# Minibinder mutations against the Kelch-like protein 41b BACK domain

The target was the BACK domain of zebrafish (Danio rerio) Kelch-like protein 41b.

Target sequence: CLAVFRLGLVLSVPRLAIAARDFIADRFETVSSEEEFLQLAPHELLALIGGDMLNVEKEEVVFESVMKWVRNDKANRVKSLAEAFDCIRFRLLPEKYFREKVE

Starting binder: MTKEEKKELYLKELDELEERLAKQFIKDGGSLSNFEDVIRYVFGAILGDVASSEELKEFSEEAREKFLKILEENN

Predicted starting complex, target first:
Amino acid sequence: CLAVFRLGLVLSVPRLAIAARDFIADRFETVSSEEEFLQLAPHELLALIGGDMLNVEKEEVVFESVMKWVRNDKANRVKSLAEAFDCIRFRLLPEKYFREKVE
Amino acid sequence: MTKEEKKELYLKELDELEERLAKQFIKDGGSLSNFEDVIRYVFGAILGDVASSEELKEFSEEAREKFLKILEENN
């Protein structure tokens, strides 16, 4: 389904891209763990996570997916962090979340 | 890219991130402690291969100061 989403963006077919994004939004945790997710261009990532239909039970999934994506190509992707973080609702993250991640 | 070139690039982008995130936390009622935790995690993940532990600690302290400065300006 990422391939269909990306095709919709490349061909400028908004209905296709939106439909694919909405489908992915319901399955985001699974989709964000796929190899193709790491190959998304910055504008594709931002389009995917910036949609209002993103349905994640845990906001940390979005945060973790962004960090994984950036780490895959830091030199080219670090400039996208600020925009990606605008899409994350940090107040929904558990208080202990970062304490357990920082070791 | 050299290690120093990477470090300069990453710091440039992370400085922008730091300021925008501090403003988001202050606007949304987020705590300084949570902000520091996020910054420590993110800077470590991005800069960990190009910066020393001591430098990362300094960056965290600078982030705290920036948050407090922005908070003061909003009062």

All structures and effects on binding were predicted, not measured.

## Helix 2 and the target's hydrophobic face

Step 1 was E13H+D37Y+A45S. Binder Glu13 had rested on target Val78 and Lys79, Asp37 had met target Phe98, and Ala45 had only grazed the surface. Adding these mutations was predicted to tighten binding slightly, and the result became the template, the best design so far. His13 kept the same partners, Tyr37 spread across target Glu95, Phe98, Arg99 and Val102, and Ser45 hydrogen-bonded to target Arg71. The ring's wider coverage may have helped, although no mutation was tested alone.

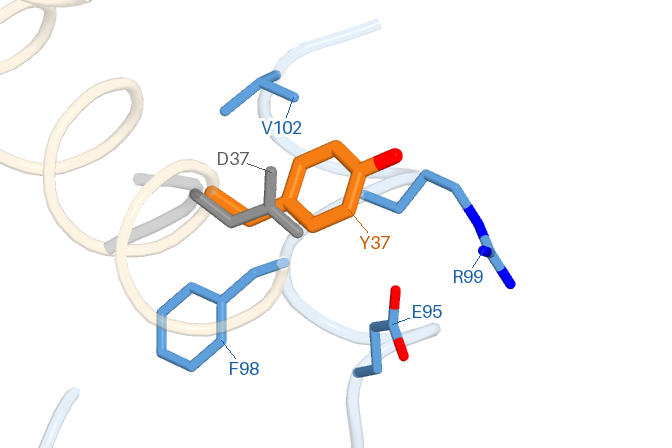
D37Y beside target Glu95, Phe98, Arg99 and Val102, with the old side chain gray, the new one orange and target residues blue. Here and below, any dashes link polar atoms that lie close in one sampled model; the description keeps to bonds found in a majority of the models.

Step 2 was Y37D+V38F+D49W. Tyr37 had covered the patch around target Phe98, Val38 had touched target Phe90 and Phe98, and Asp49 had formed a salt bridge with target Lys74. The prediction: a far worse binder. It could not be placed reliably, so its contacts explained nothing. Losing a ring and a salt bridge while enlarging residue 38 was a plausible cause.

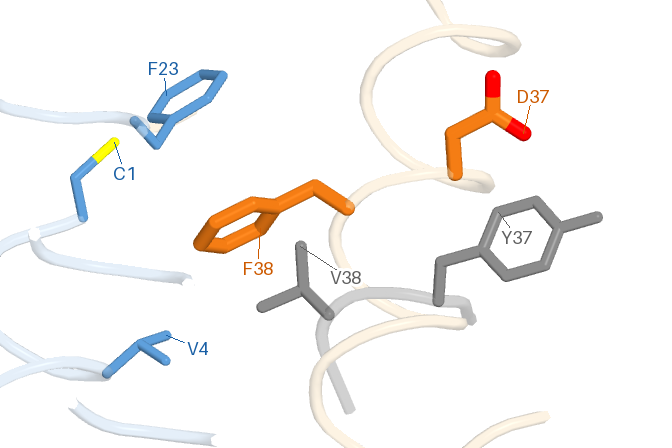
V38F and Y37D, with the old binder laid onto the new pose and target Cys1, Val4 and Phe23 drawn.

Step 3 was H13E+V38I+V42W. His13 had lain on target Val78 and Lys79, Val38 on target Phe90 and Phe98, and Val42 on target Phe63, Met67 and Phe85. Modelling placed the variant below the template. Glu13 kept its neighbours, Ile38 met target Phe63 and Phe90, and Trp42 traded target Phe85 for Glu64. Binder Tyr41 lost target Phe63, suggesting that the added bulk disturbed nearby packing.

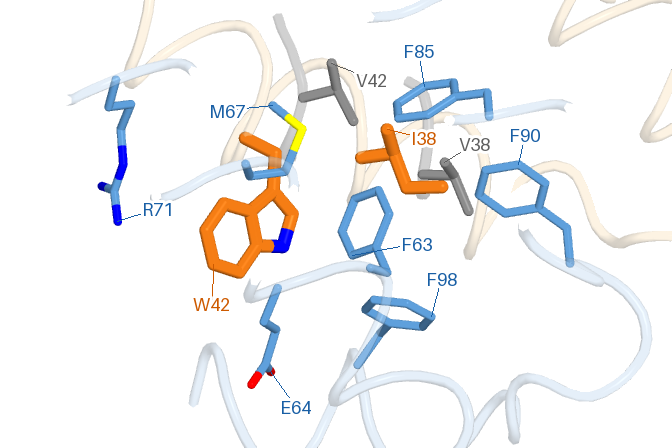
V42W and V38I among target Phe63, Glu64, Met67, Phe85, Phe90 and Phe98.

Step 4 was H13Y+N34H+Y41F. His13 had touched target Val78 and Lys79, and Asn34 target Glu95. Tyr41 had sat against target Phe63, Phe98 and Lys101, hydrogen-bonding to Glu64. Predicted affinity improved, making this the template. Tyr13 kept the same partners, while His34 met target Pro94 and Glu95 and hydrogen-bonded to the Leu93 backbone. Phe41 gave up the bond to target Glu64 but added Val102. The backbone bond and a more hydrophobic ring could both have contributed.

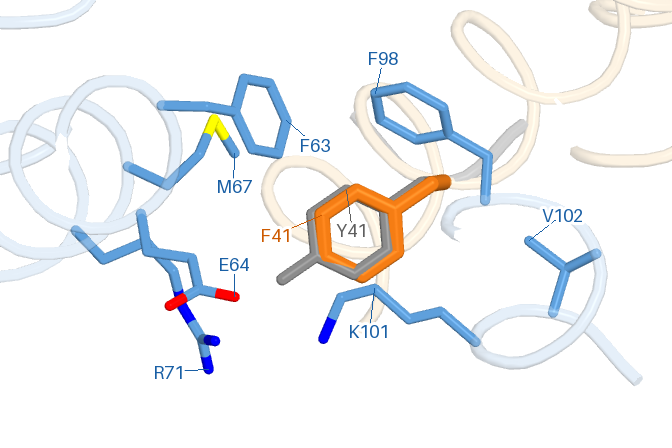
Y41F among target Phe63, Glu64, Phe98, Lys101 and Val102.

## The polar rim and adjoining core

Step 5 was S33T, at a serine that had hydrogen-bonded to target Glu95. With it applied, modelled binding was maintained, and the template stayed. Thr33 leaned on Glu95 without that bond, which suggested the bond was worth little or was offset by packing.

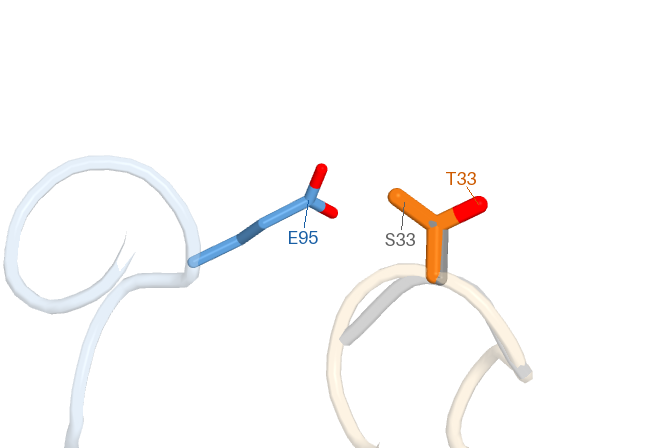
S33T beside target Glu95.

Step 6 was Y13M+S33D+V42L. Tyr13 had covered target Val78 and Lys79, Ser33 had bonded to target Glu95, and Val42 had met target Phe63, Met67 and Phe85. These mutations were expected to make binding much weaker. Met13 and Leu42 kept the same partners, Asp33 hardly reached Glu95, and binder Tyr37 lost target Phe98. Repulsion between the acids or crowding by leucine might have been responsible.

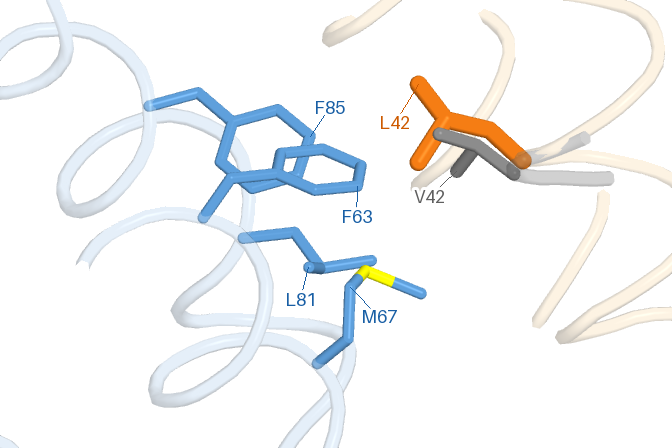
V42L among target Phe63, Met67, Leu81 and Phe85.

Step 7 was S33T+E36M+R40K. Ser33 had bonded to target Glu95, Glu36 had lacked a steady partner, and Arg40 had touched target Val102. The prediction: essentially no change in binding, so the template stood. Thr33 rested on Glu95, Met36 found no lasting contact and Lys40 kept Val102, consistent with mild changes at the periphery.

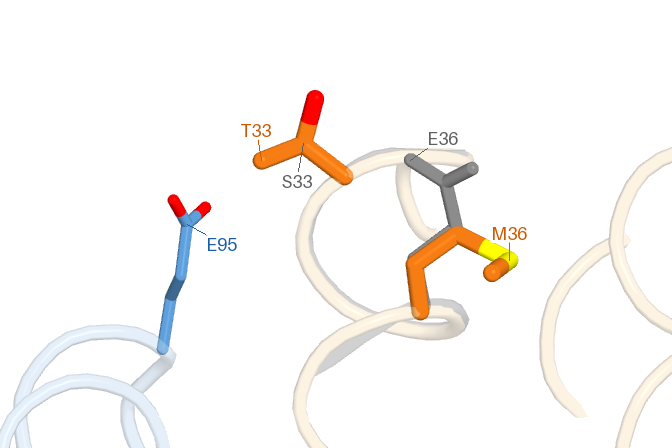
S33T and E36M, with target Glu95.

Step 8 was R20I, in helix 1. Arg20 had lain against target Ala82 and formed a salt bridge with Asp86. The computed ranking fell below the template. Ile20 merely brushed Ala82, and binder Val38 lost target Phe90. The shorter, uncharged side chain could not pair with Asp86, which probably explained the loss.

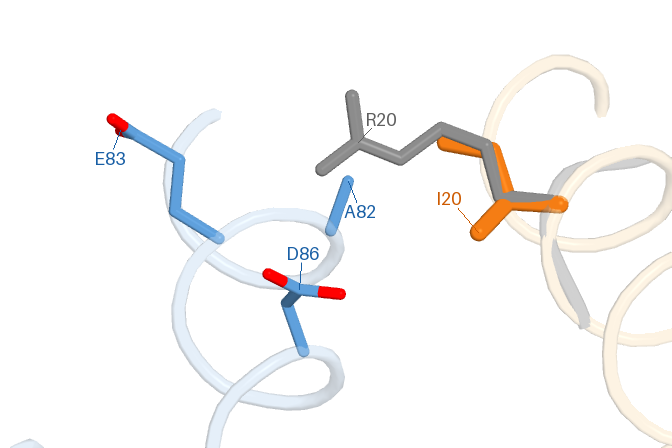
R20I near target Ala82, Glu83 and Asp86.

Step 9 was F41D. Phe41 had nestled among target Phe63, Phe98, Lys101 and Val102. Predicted affinity was reduced. Asp41 gained a salt bridge to target Lys101, but lost Phe63 and Val102 and sat near the like-charged Glu64. The ion pair apparently could not repay the lost packing and added repulsion.

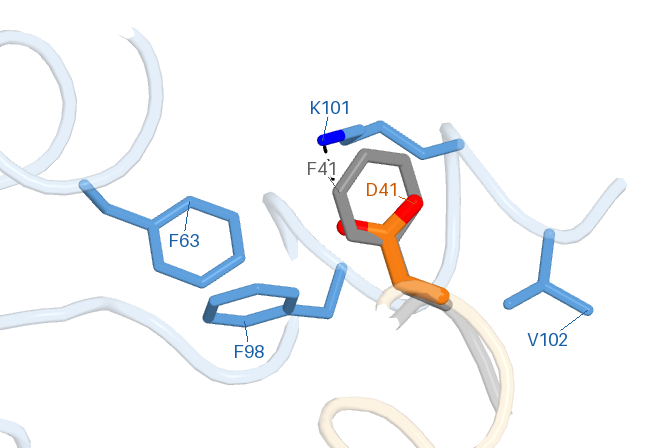
F41D among target Phe63, Phe98, Lys101 and Val102.

Step 10 was S33T+R40K+S60E. Ser33 had bonded to target Glu95, Arg40 had met target Val102, and Ser60 in helix 3 had made no stable contact. With these applied, modelled binding was about the same, and they were not kept. Thr33 and Lys40 behaved as in step 7 and Glu60 stayed unengaged, presumably leaving the interface much as before.

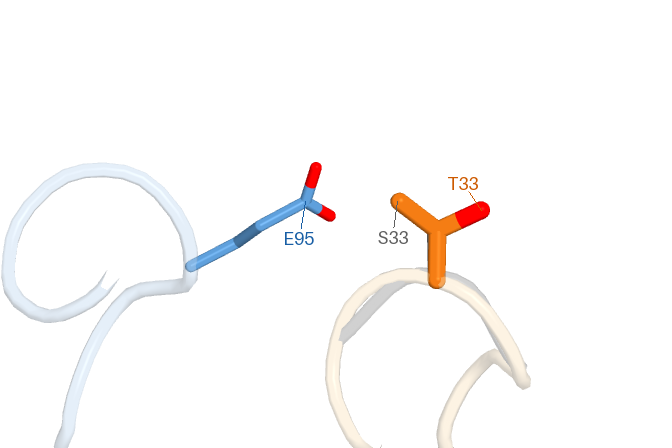
S33T next to target Glu95.

## Helix 1, the connecting loop and helix 2

Step 11 was G30L, at a loop glycine with no steady target partner. Adding it was predicted to tighten binding slightly, and it entered the template. Leu30 settled against target Phe90 and Arg91, and binder Asp28 also reached Arg91. The leucine likely extended the hydrophobic interface where glycine had offered no side chain.

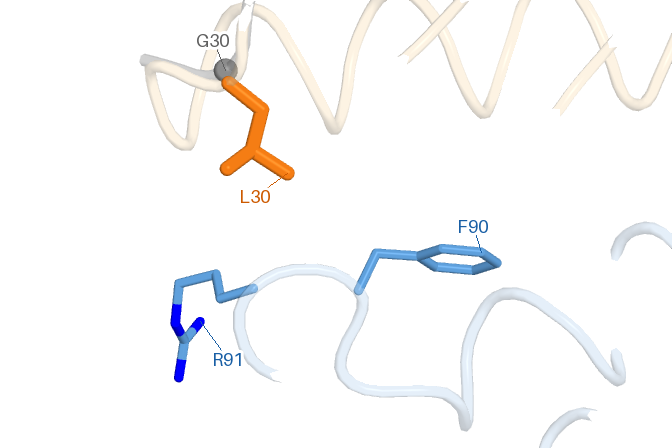
G30L beside target Phe90 and Arg91.

Step 12 was Y10Q+L21V+S33T. Tyr10 had lain on target Lys74 and Val78, Leu21 on target Phe85 and Phe90, and Ser33 had bonded to target Glu95. The prediction: a worse binder. Gln10 and Thr33 only skimmed their partners, and Val21 lost Phe90. The smaller helix 1 side chains probably covered the hydrophobic surface less well.

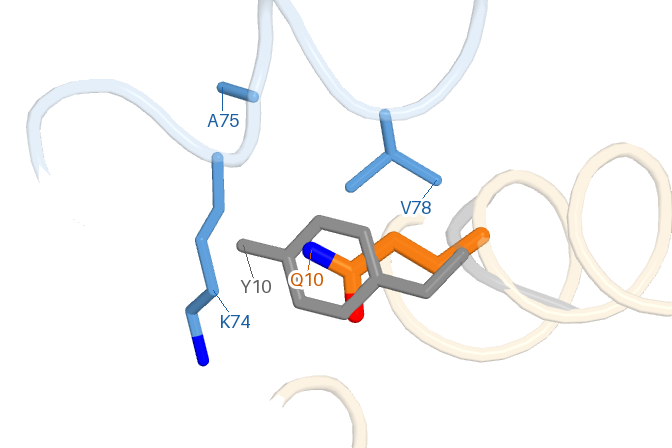
Y10Q near target Lys74, Ala75 and Val78.

Step 13 was Y13H+F41Y+S45A. Tyr13 had touched target Val78 and Lys79, and Phe41 target Phe63, Met67, Phe98 and Lys101. Ser45 by now only grazed the target. Modelling placed the variant far below the template. His13 kept its partners and Ala45 met target Arg71, but Tyr41 lost Phe98 and Lys101, and binder His34 lost its bond to target Leu93. Helix 2 may have shifted, though all three residues had appeared in earlier templates and none could be blamed alone.

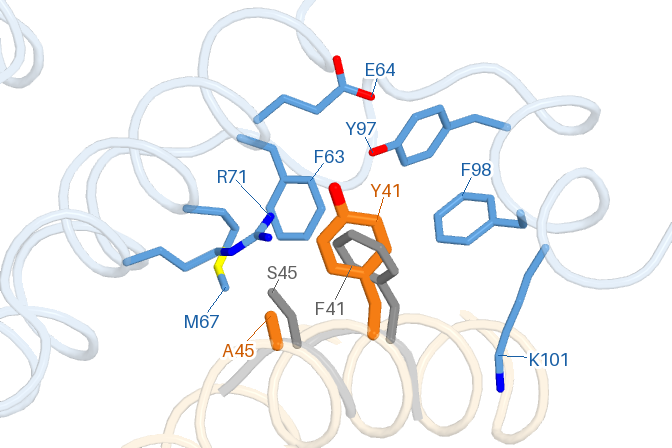
F41Y and S45A among target Phe63, Met67, Arg71, Phe98 and Lys101.

Step 14 was E16I+A22G+S33T. Glu16 had brushed target Ala82, Ala22 had lacked a steady partner, and Ser33 had bonded to target Glu95. Predicted affinity was greatly reduced. Ile16 still hardly reached Ala82 and Thr33 rested on Glu95, so local contacts did not explain the drop. Binder Leu9 and Tyr10 lost their packing, perhaps because glycine or an exposed isoleucine unsettled helix 1.

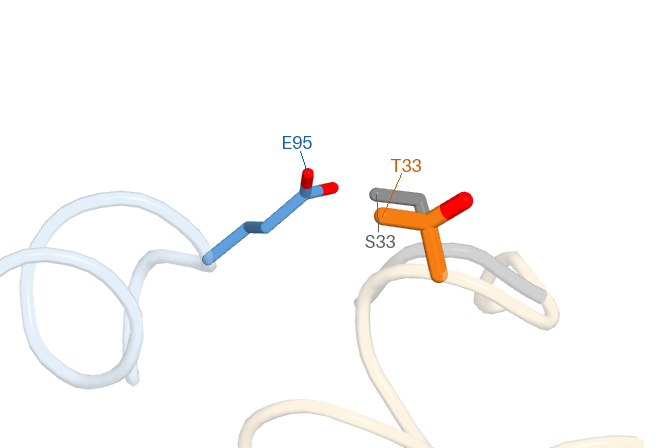
S33T alongside target Glu95.

Step 15 was E16V+H34R+I46D. Glu16 had grazed target Ala82, His34 had engaged target Leu93, Pro94 and Glu95, and Ile46 had met target Met67 and Lys74. With these applied, modelled binding was sharply reduced. Val16 stayed marginal, Arg34 bonded to the backbone of target Phe90 and Leu93, and Asp46 formed a salt bridge with Lys74 but left Met67. Binder Tyr10 again lost its packing. As in step 9, new polar contacts seemed a poor trade for hydrophobic ones.

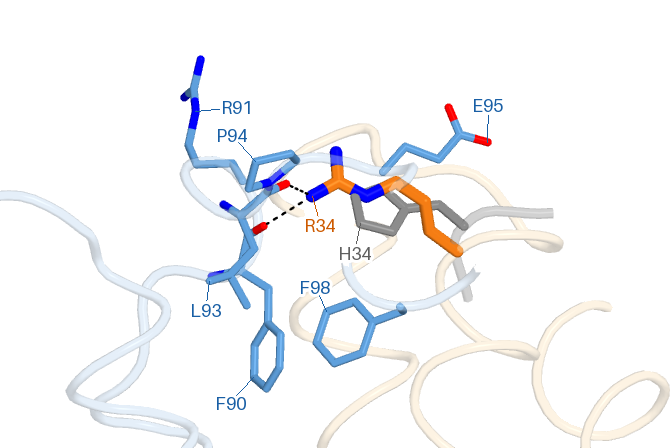
H34R near target Phe90, Leu93, Pro94 and Glu95.

## The whole interface

The best design came from step 11 and carried E13Y+G30L+N34H+D37Y+Y41F+A45S. It was predicted to bind far better than the start, with a confidently modelled interface.

Final binder: MTKEEKKELYLKYLDELEERLAKQFIKDGLSLSHFEYVIRFVFGSILGDVASSEELKEFSEEAREKFLKILEENN

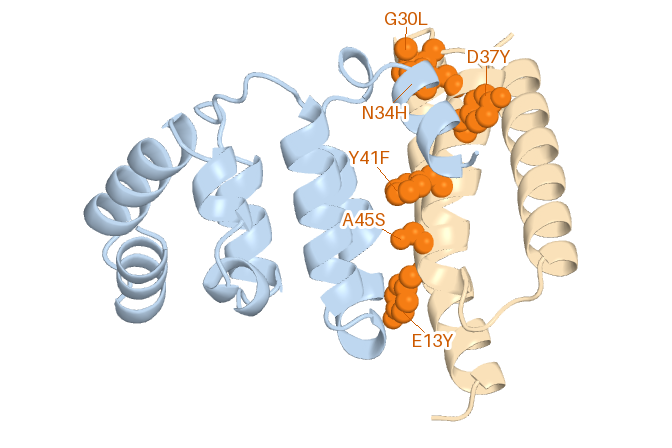
The final complex, with the target pale blue, the binder pale orange and side chains that differ from the start as orange spheres.

The predictions favored a hydrophobic core on binder helix 2: phenylalanine at 41 against target Phe63, Met67 and Phe98, tyrosine at 37 over target Phe98 and Val102, compact valines at 38 and 42, and isoleucine at 46. On helix 1, the favored design placed tyrosines at 10 and 13 around target Val78 and leucines at 17 and 21 against target Phe85. Loop Leu30 extended that surface to target Phe90 and Arg91.

At the rim, the predictions favored binder Arg20 paired with target Asp86. The His34 bond to the target Leu93 backbone and the Asp49 bridge to target Lys74 were also present, though neither was tested alone. Conservative changes at binder positions 33 and 40 were tolerated. The predictions disfavored an acid at 41 and, with less certainty because mutations were combined, acids at 33, 37 or 46, extra bulk at 38 or 42, smaller residues at 10 or 21, and glycine within helix 1.